Designing a nanobody against a bacterial thioredoxin

The target is thioredoxin from Candidatus Saccharibacteria bacterium: MKLVILYRPLSEHGSKTEEFMREYRRIYPESKIEVIEIDTREGMAMASLYDVVQYPAILALRTDGSVADIWQGDNFPLMQEVLATTRT

The starting nanobody, numbered sequentially along its chain: QVQLVESGGGSVQPGESLRLSCQASGRDFRDYSMAWYRQAPGKQRELVARINRSGVTQYGDSAWGRFTISRDNTRNTVYLQMTSLNVEDTAVYYCNGVRFLRSSSSRIADYWGRGTQVTVSS

The two are predicted to dock like this:
Amino acid sequence: MKLVILYRPLSEHGSKTEEFMREYRRIYPESKIEVIEIDTREGMAMASLYDVVQYPAILALRTDGSVADIWQGDNFPLMQEVLATTRT
Amino acid sequence: QVQLVESGGGSVQPGESLRLSCQASGRDFRDYSMAWYRQAPGKQRELVARINRSGVTQYGDSAWGRFTISRDNTRNTVYLQMTSLNVEDTAVYYCNGVRFLRSSSSRIADYWGRGTQVTVSS
């Protein structure tokens, strides 16, 4: 399971997104997190493909790239919710 | 709740073509992002092609240039047109559908078909 995070680092949600990532890595240090800035070619393509319309966005992808869950917008999911998804 | 049923698999020779179909039951097919995955024996399941609700497509490395995904929202069907098949394309092909939900209790619902066998033998 991989976590993909789409956000804009120097934005209203940037600090909260970075705090979330630090806490996630602290709890799950073996985790795979891919960080993508939304104002890049890769970020725009990813957002279009997964129908992401709000930022920040957190995608939980299985190893084959299939979608396990997506959270988007200012209301971050509870850490426990994300961990429950990514451990499966 | 939706059921996905794949069809169109079979045995073919290298260089031939096949068209796979995936019929979705139920309403709201337009709200689904659809995909084809495949799994060969002893290999990890891999993305073949994806098509989102707006028709935007993505292809896995193994499918690039040879396969085309499309959808028909009036028939609740997604297709995979496979051309220039080779032995390495032998696998079970799975249909996948993902519906994006905006409730606090559920973010998405995803569904898988049972798969259809494609065999390419020389």

Every structure here, and the effect of every mutation, is predicted by computer rather than measured.

What happens when the binder takes R50D in CDR2 and F100Y in CDR3? The pair is predicted to be very harmful. The binder's Arg50 originally rests against target Leu49 and Tyr50 and hydrogen-bonds to the backbone of target Gly65, while its Phe100 lies on target Tyr50, Asp51 and Ile70. The mutant has no reliable placement. Trading long, positive arginine for short, negative aspartate is the more drastic change, making it the likelier cause.

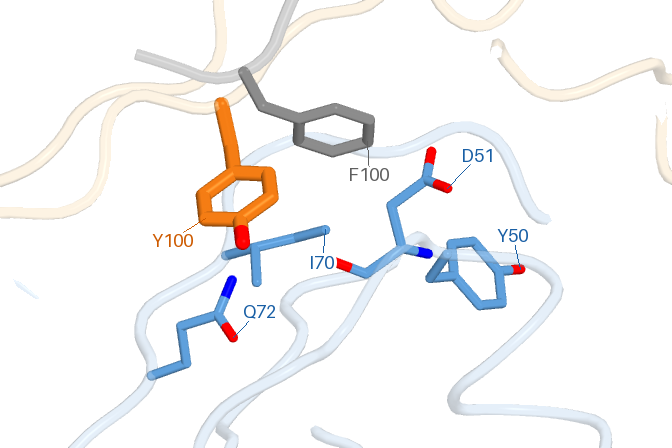
F100Y is overlaid on the earlier pose near Tyr50, Asp51, Ile70 and Gln72, with the old side chain gray, the new one orange and target residues blue. The close-ups each come from a single predicted structure, whose polar contacts are dashed; only those that persist from model to model count as bonds in the text.

How does the starting design respond to N52Q in CDR2 with R107E in CDR3? This mutant is also predicted to be very harmful, and its position is uncertain. Binder Asn52 hydrogen-bonds to target Asp51 and the backbone of target Ser48, a geometry that longer glutamine may not match. Binder Arg107 lies against target Asp69, which could repel a glutamate.

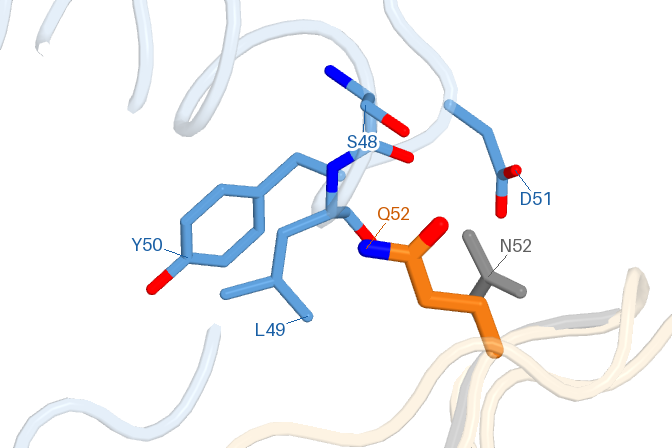
N52Q is overlaid on the earlier pose beside target Ser48, Leu49, Tyr50 and Asp51.

What does F100K do on its own? It is predicted to be harmful, and the binder no longer docks convincingly. Lysine might seem a good partner for target Asp51, but it probably cannot replace a flat, nonpolar ring against target Tyr50 and Ile70.

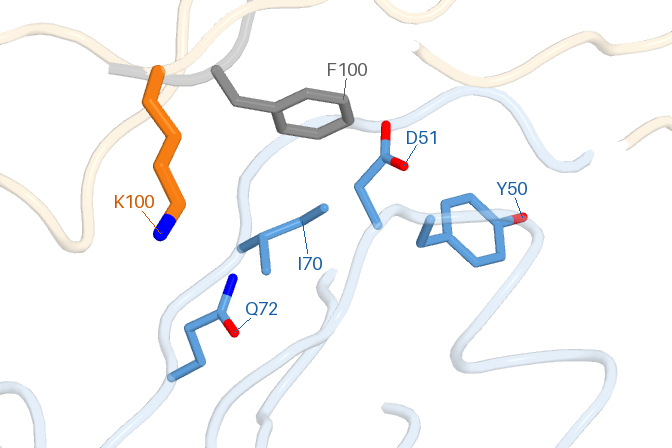
F100K is shown with target Tyr50, Asp51, Ile70 and Gln72.

And F100W, together with D110N in CDR3? These are predicted to be harmless, so the starting design stays. The tryptophan keeps target Ile70 and reaches target Gln72, giving up the other contacts phenylalanine makes. Binder Asn110 exchanges a salt bridge to target Arg62 for a hydrogen bond to the backbone of target Val67, which binder Ile108 stops touching. Gains and losses may roughly cancel.

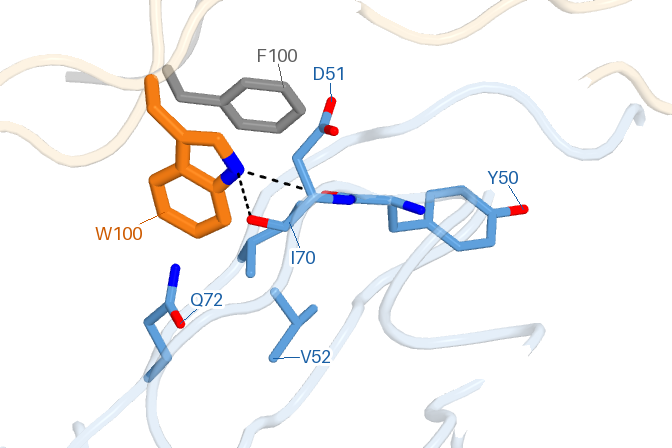
F100W is shown with target Tyr50, Asp51, Val52, Ile70 and Gln72.

What comes of replacing two arginines, with R53Q in CDR2 and R102Y in CDR3? The change is predicted to be harmful. Binder Arg53 forms a salt bridge with target Asp51 that neutral glutamine cannot make, while binder Arg102 only grazes target Gln54 and Gln72. With no dependable pose for the mutant, the cause stays open.

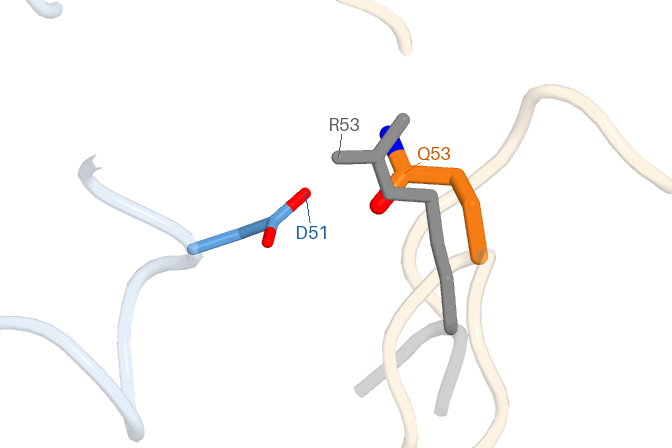
R53Q is shown with target Asp51.

How does R50L fare alongside R107E? Together they are predicted to be harmful, and the docking is again unclear. Leucine could offer a nonpolar surface to target Leu49 and Tyr50, but its side chain cannot hydrogen-bond to the target's Gly65 backbone. The glutamate again puts a negative charge where it could face target Asp69.

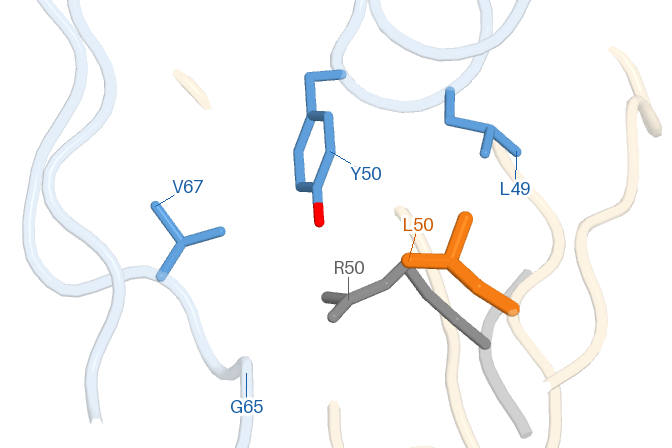
R50L is shown with target Leu49, Tyr50, Gly65 and Val67.

What if F100Y is paired with R102L? The combination is predicted to be harmless and is not adopted. Binder Tyr100 still lies on target Asp51 and Ile70 and adds a hydrogen bond to the backbone of target Tyr50. Binder Leu102 makes no lasting contact, where arginine made little. Since tyrosine is tolerated here, R50D probably explains the first mutant's result.

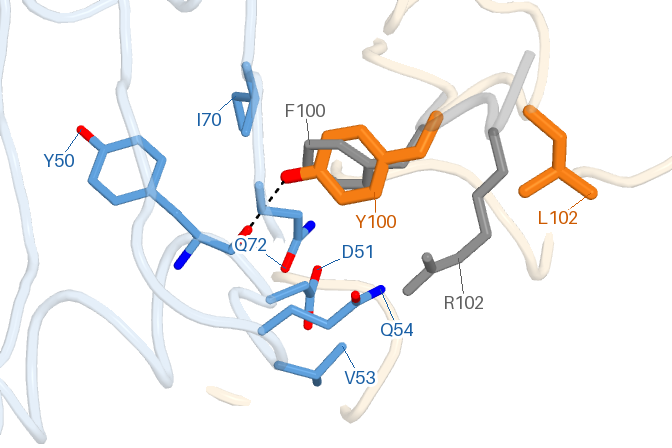
F100Y and R102L are shown with target Tyr50, Asp51, Val53, Gln54, Ile70 and Gln72.

What do R53S and Q58E, both in CDR2, bring? They are predicted to be helpful, and this mutant becomes the best design so far. Binder Ser53 gives up the salt bridge and only brushes target Asp51, while binder Glu58 lies on target Leu49 as glutamine did. The new contacts are in CDR3: binder Arg102 pairs with target Asp69 and hydrogen-bonds to the target's Ile70 backbone, and binder Phe100 gains target Val67 as binder Ile108 loses it. The binder may be settling differently, though neither mutation can be credited alone.

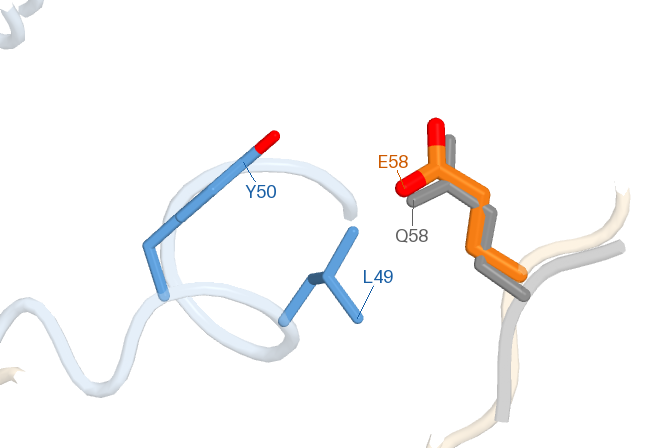
Q58E is shown with target Leu49 and Tyr50.

Building on that design, what is the effect of V98Y and S103G in CDR3? The pair is predicted to be helpful, and both are carried forward. Binder Val98 had no stable contact, but tyrosine reaches target Val67 and Ile70 and hydrogen-bonds to the target's Tyr50 backbone. A ring with a polar tip suits this mix of nonpolar side chains and exposed backbone. Binder residue 103 stays clear of the target, so tyrosine is the likelier contributor. Nearby, binder Phe100 loses target Tyr50 and Val67, and the backbone of binder Ser53 gains a hydrogen bond to target Asp51.

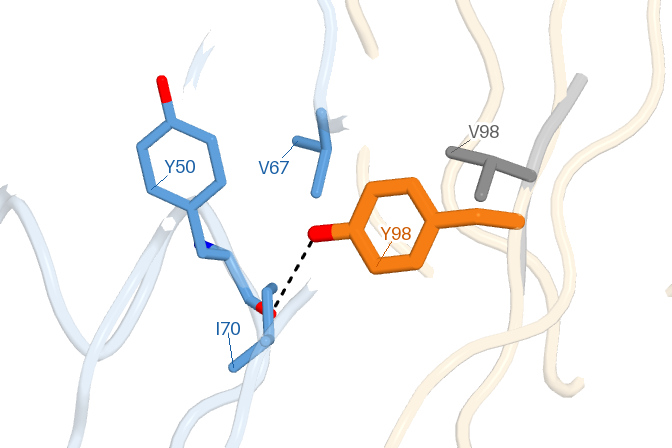
V98Y is shown with target Tyr50, Val67 and Ile70.

Where do S53A and R107T lead? Compared with the best design so far, they are predicted to be harmful. Binder Ser53 now hydrogen-bonds to target Asp51 through both backbone and side chain, whereas alanine hardly reaches it. Binder Arg107 forms a salt bridge with target Asp69 and leans on target Trp71, but threonine keeps only a hydrogen bond to that aspartate. Either loss could matter.

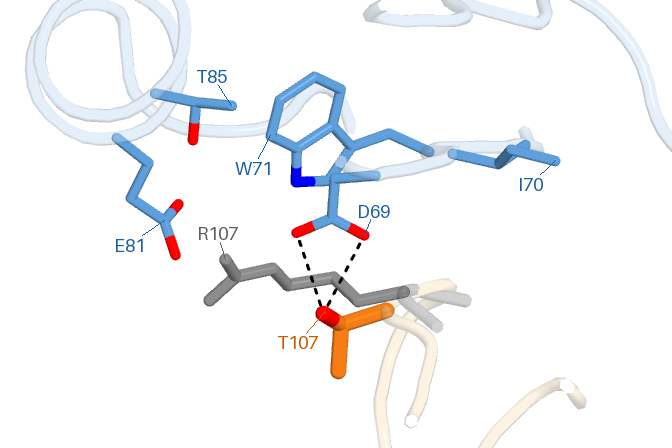
R107T is shown with target Asp69, Ile70, Trp71, Glu81 and Thr85.

Does anything change with S104P and S106G in CDR3? They are predicted to be harmless and are not kept. Binder Pro104 makes a backbone hydrogen bond to target Asn75, where serine had no regular partner. Binder Gly106 skims target Ile70, Trp71 and Gln72 just as serine does. This stretch seems to lie at the edge of the interface.

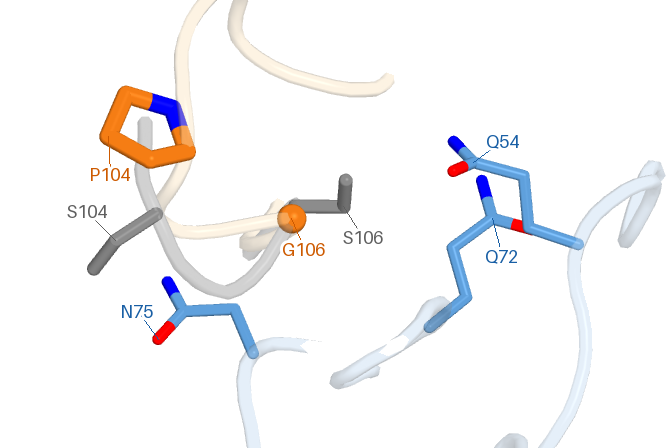
S104P and S106G are shown with target Gln54, Gln72 and Asn75.

What about F100R with S104G? This mutant is predicted to be very harmful. Binder Phe100 covers target Asp51, Ile70 and Gln72, and arginine retains only the aspartate. As with lysine, a positive charge appears to be a poor substitute for the ring. Binder residue 104 has no steady contact either way, although glycine could loosen the loop.

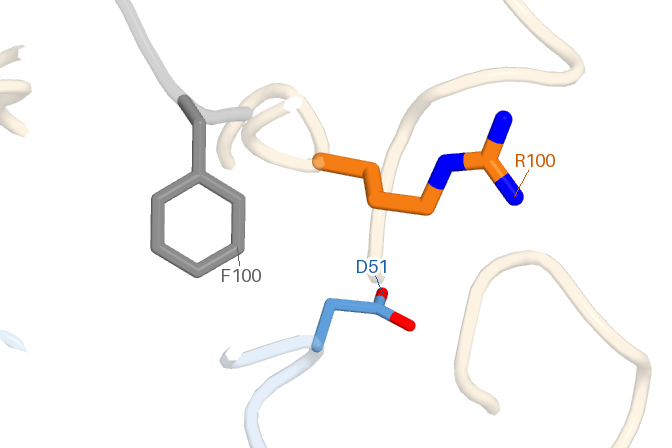
F100R is shown near target Asp51, with the old binder overlaid on the new pose.

What follows from Y98V combined with S106G? The result is predicted to be very harmful, with no trustworthy pose. Valine lacks both the reach to cover target Val67 and Ile70 and the hydroxyl to bond with the target's Tyr50 backbone. Because S106G was tolerated alongside S104P, losing binder Tyr98 is the probable cause.

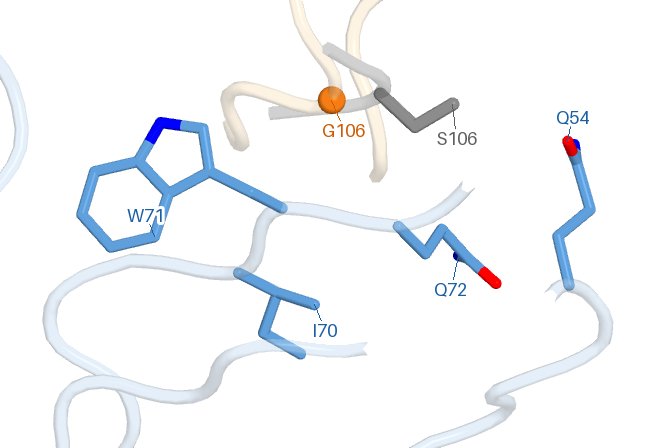
S106G is shown with target Gln54, Ile70, Trp71 and Gln72.

How do R107K and D110F affect the design? They are predicted to be very harmful, leaving its placement unresolved. Lysine keeps the charge of binder Arg107 but lacks the broad, flat end that suits target Asp69 and Trp71. Phenylalanine cannot make binder Asp110's salt bridge to target Arg62. Asparagine was tolerated there earlier, so bulk or lost polarity may matter more than charge alone.

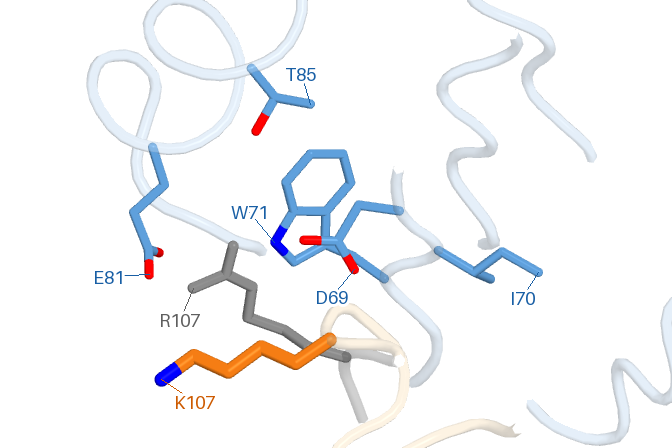
R107K is overlaid on the earlier pose near target Asp69, Ile70, Trp71, Glu81 and Thr85.

What is the outcome of S33N in CDR1 with Y98F? These modest substitutions are predicted to be very harmful, and no clear pose emerges. Binder Ser33 hydrogen-bonds to target Asp51, where asparagine may be too large. Phenylalanine keeps the ring of binder Tyr98 but drops the hydroxyl that can bond to the target's Tyr50 backbone. The two effects cannot be separated.

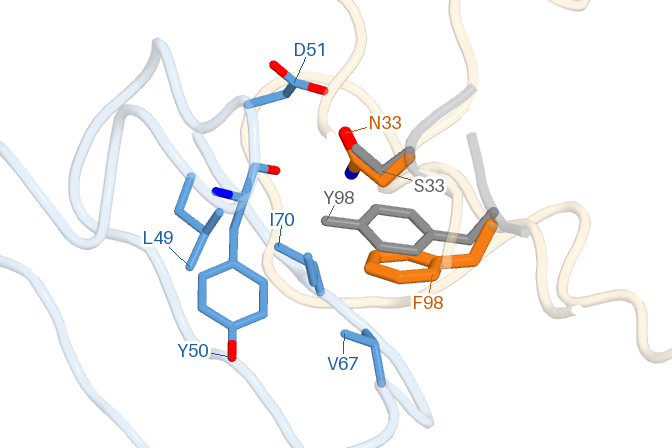
S33N and Y98F are overlaid on the earlier pose near target Leu49, Tyr50, Asp51, Val67 and Ile70.

How does the binder take S104I and I108L in CDR3? This pair is predicted to be very harmful. Binder Ile108 lies along target Val67, Asp69 and Ile70, with a backbone hydrogen bond to the aspartate. Leucine loses that bond and the contact with target Ile70, suggesting that the branching of the side chain matters. Binder Ile104 only brushes target Gln72 and Asn75.

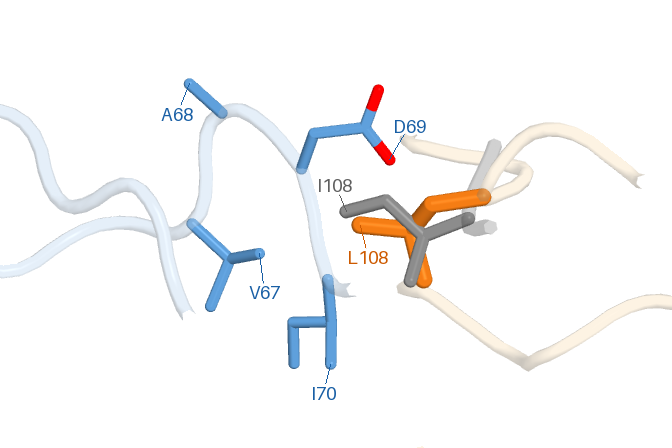
I108L is shown with target Val67, Ala68, Asp69 and Ile70.

What happens with S33Y and S106L? Enlarging these two serines is predicted to be very harmful, and the mutant cannot be placed reliably. Tyrosine may crowd the spot where binder Ser33 meets target Asp51. Leucine adds bulk where binder Ser106 just skirts target Ile70, Trp71 and Gln72.

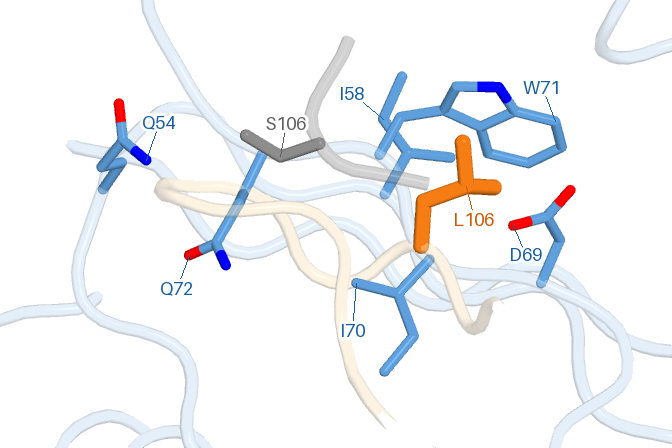
S106L is overlaid on the earlier pose near target Gln54, Asp69, Ile70, Trp71 and Gln72.

And if S33Y comes with F100W instead? This too is predicted to be very harmful, without a settled pose. Tryptophan was tolerated at binder position 100 earlier, though before Tyr98 arrived beside it. Every mutant that enlarges binder Ser33 fares badly, which points to limited room by target Asp51, although none tests that position alone.

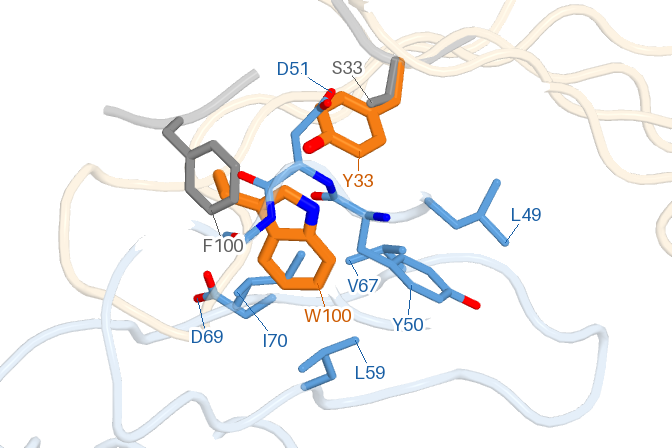
S33Y and F100W are overlaid on the earlier pose near target Leu49, Tyr50, Asp51, Val67 and Ile70.

What does D110E do by itself? It is predicted to be helpful and is kept. Binder Glu110 makes the same salt bridge to target Arg62 as aspartate, and its extra carbon may allow a more comfortable geometry. Binder Arg45 also ends up near that like-charged target arginine, so the contacts do not fully explain the gain.

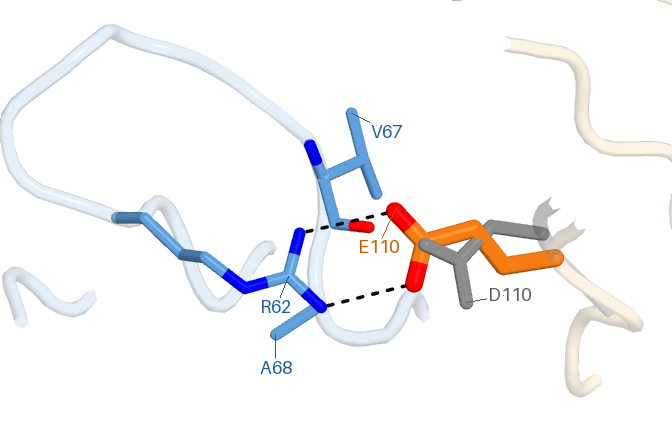
D110E is shown with target Arg62, Val67 and Ala68.

This last mutant is the best overall, with a confidently modelled interface and a large predicted improvement over the start. It carries R53S, Q58E, V98Y, S103G and D110E: QVQLVESGGGSVQPGESLRLSCQASGRDFRDYSMAWYRQAPGKQRELVARINSSGVTEYGDSAWGRFTISRDNTRNTVYLQMTSLNVEDTAVYYCNGYRFLRGSSSRIAEYWGRGTQVTVSS

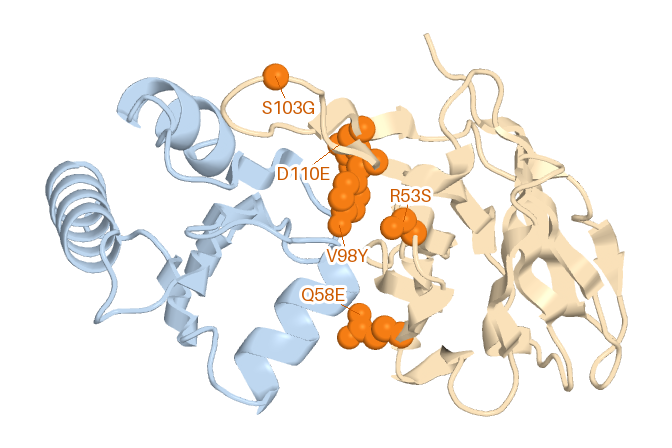
The final complex is shown with the target pale blue, the binder pale orange and the side chains that differ from the start as orange spheres.

The predictions favor a binder that covers target Val67 and Ile70 with well-shaped, largely nonpolar side chains: tyrosine at 98, which also bonds to the target's Tyr50 backbone, an aromatic ring at 100 and isoleucine at 108. Around target Asp51 they favor small hydrogen-bonding residues, namely the binder's Ser33, Asn52 and Ser53. Binder Arg50 spans target Leu49, Tyr50 and Gly65, while framework Tyr37, Arg45 and Trp112, never varied here, meet the target's loop from Asp64 to Ser66.

Complementary charges complete the modelled interface, with binder Arg107 pairing with target Asp69 and Glu81 and binder Glu110 with target Arg62. Although most of the evidence comes from paired mutations, the predictions argue against a positive charge at binder position 100, a negative one at 50 or 107, extra bulk at 33, and replacing the binder's Tyr98 or Ile108 even with close chemical relatives.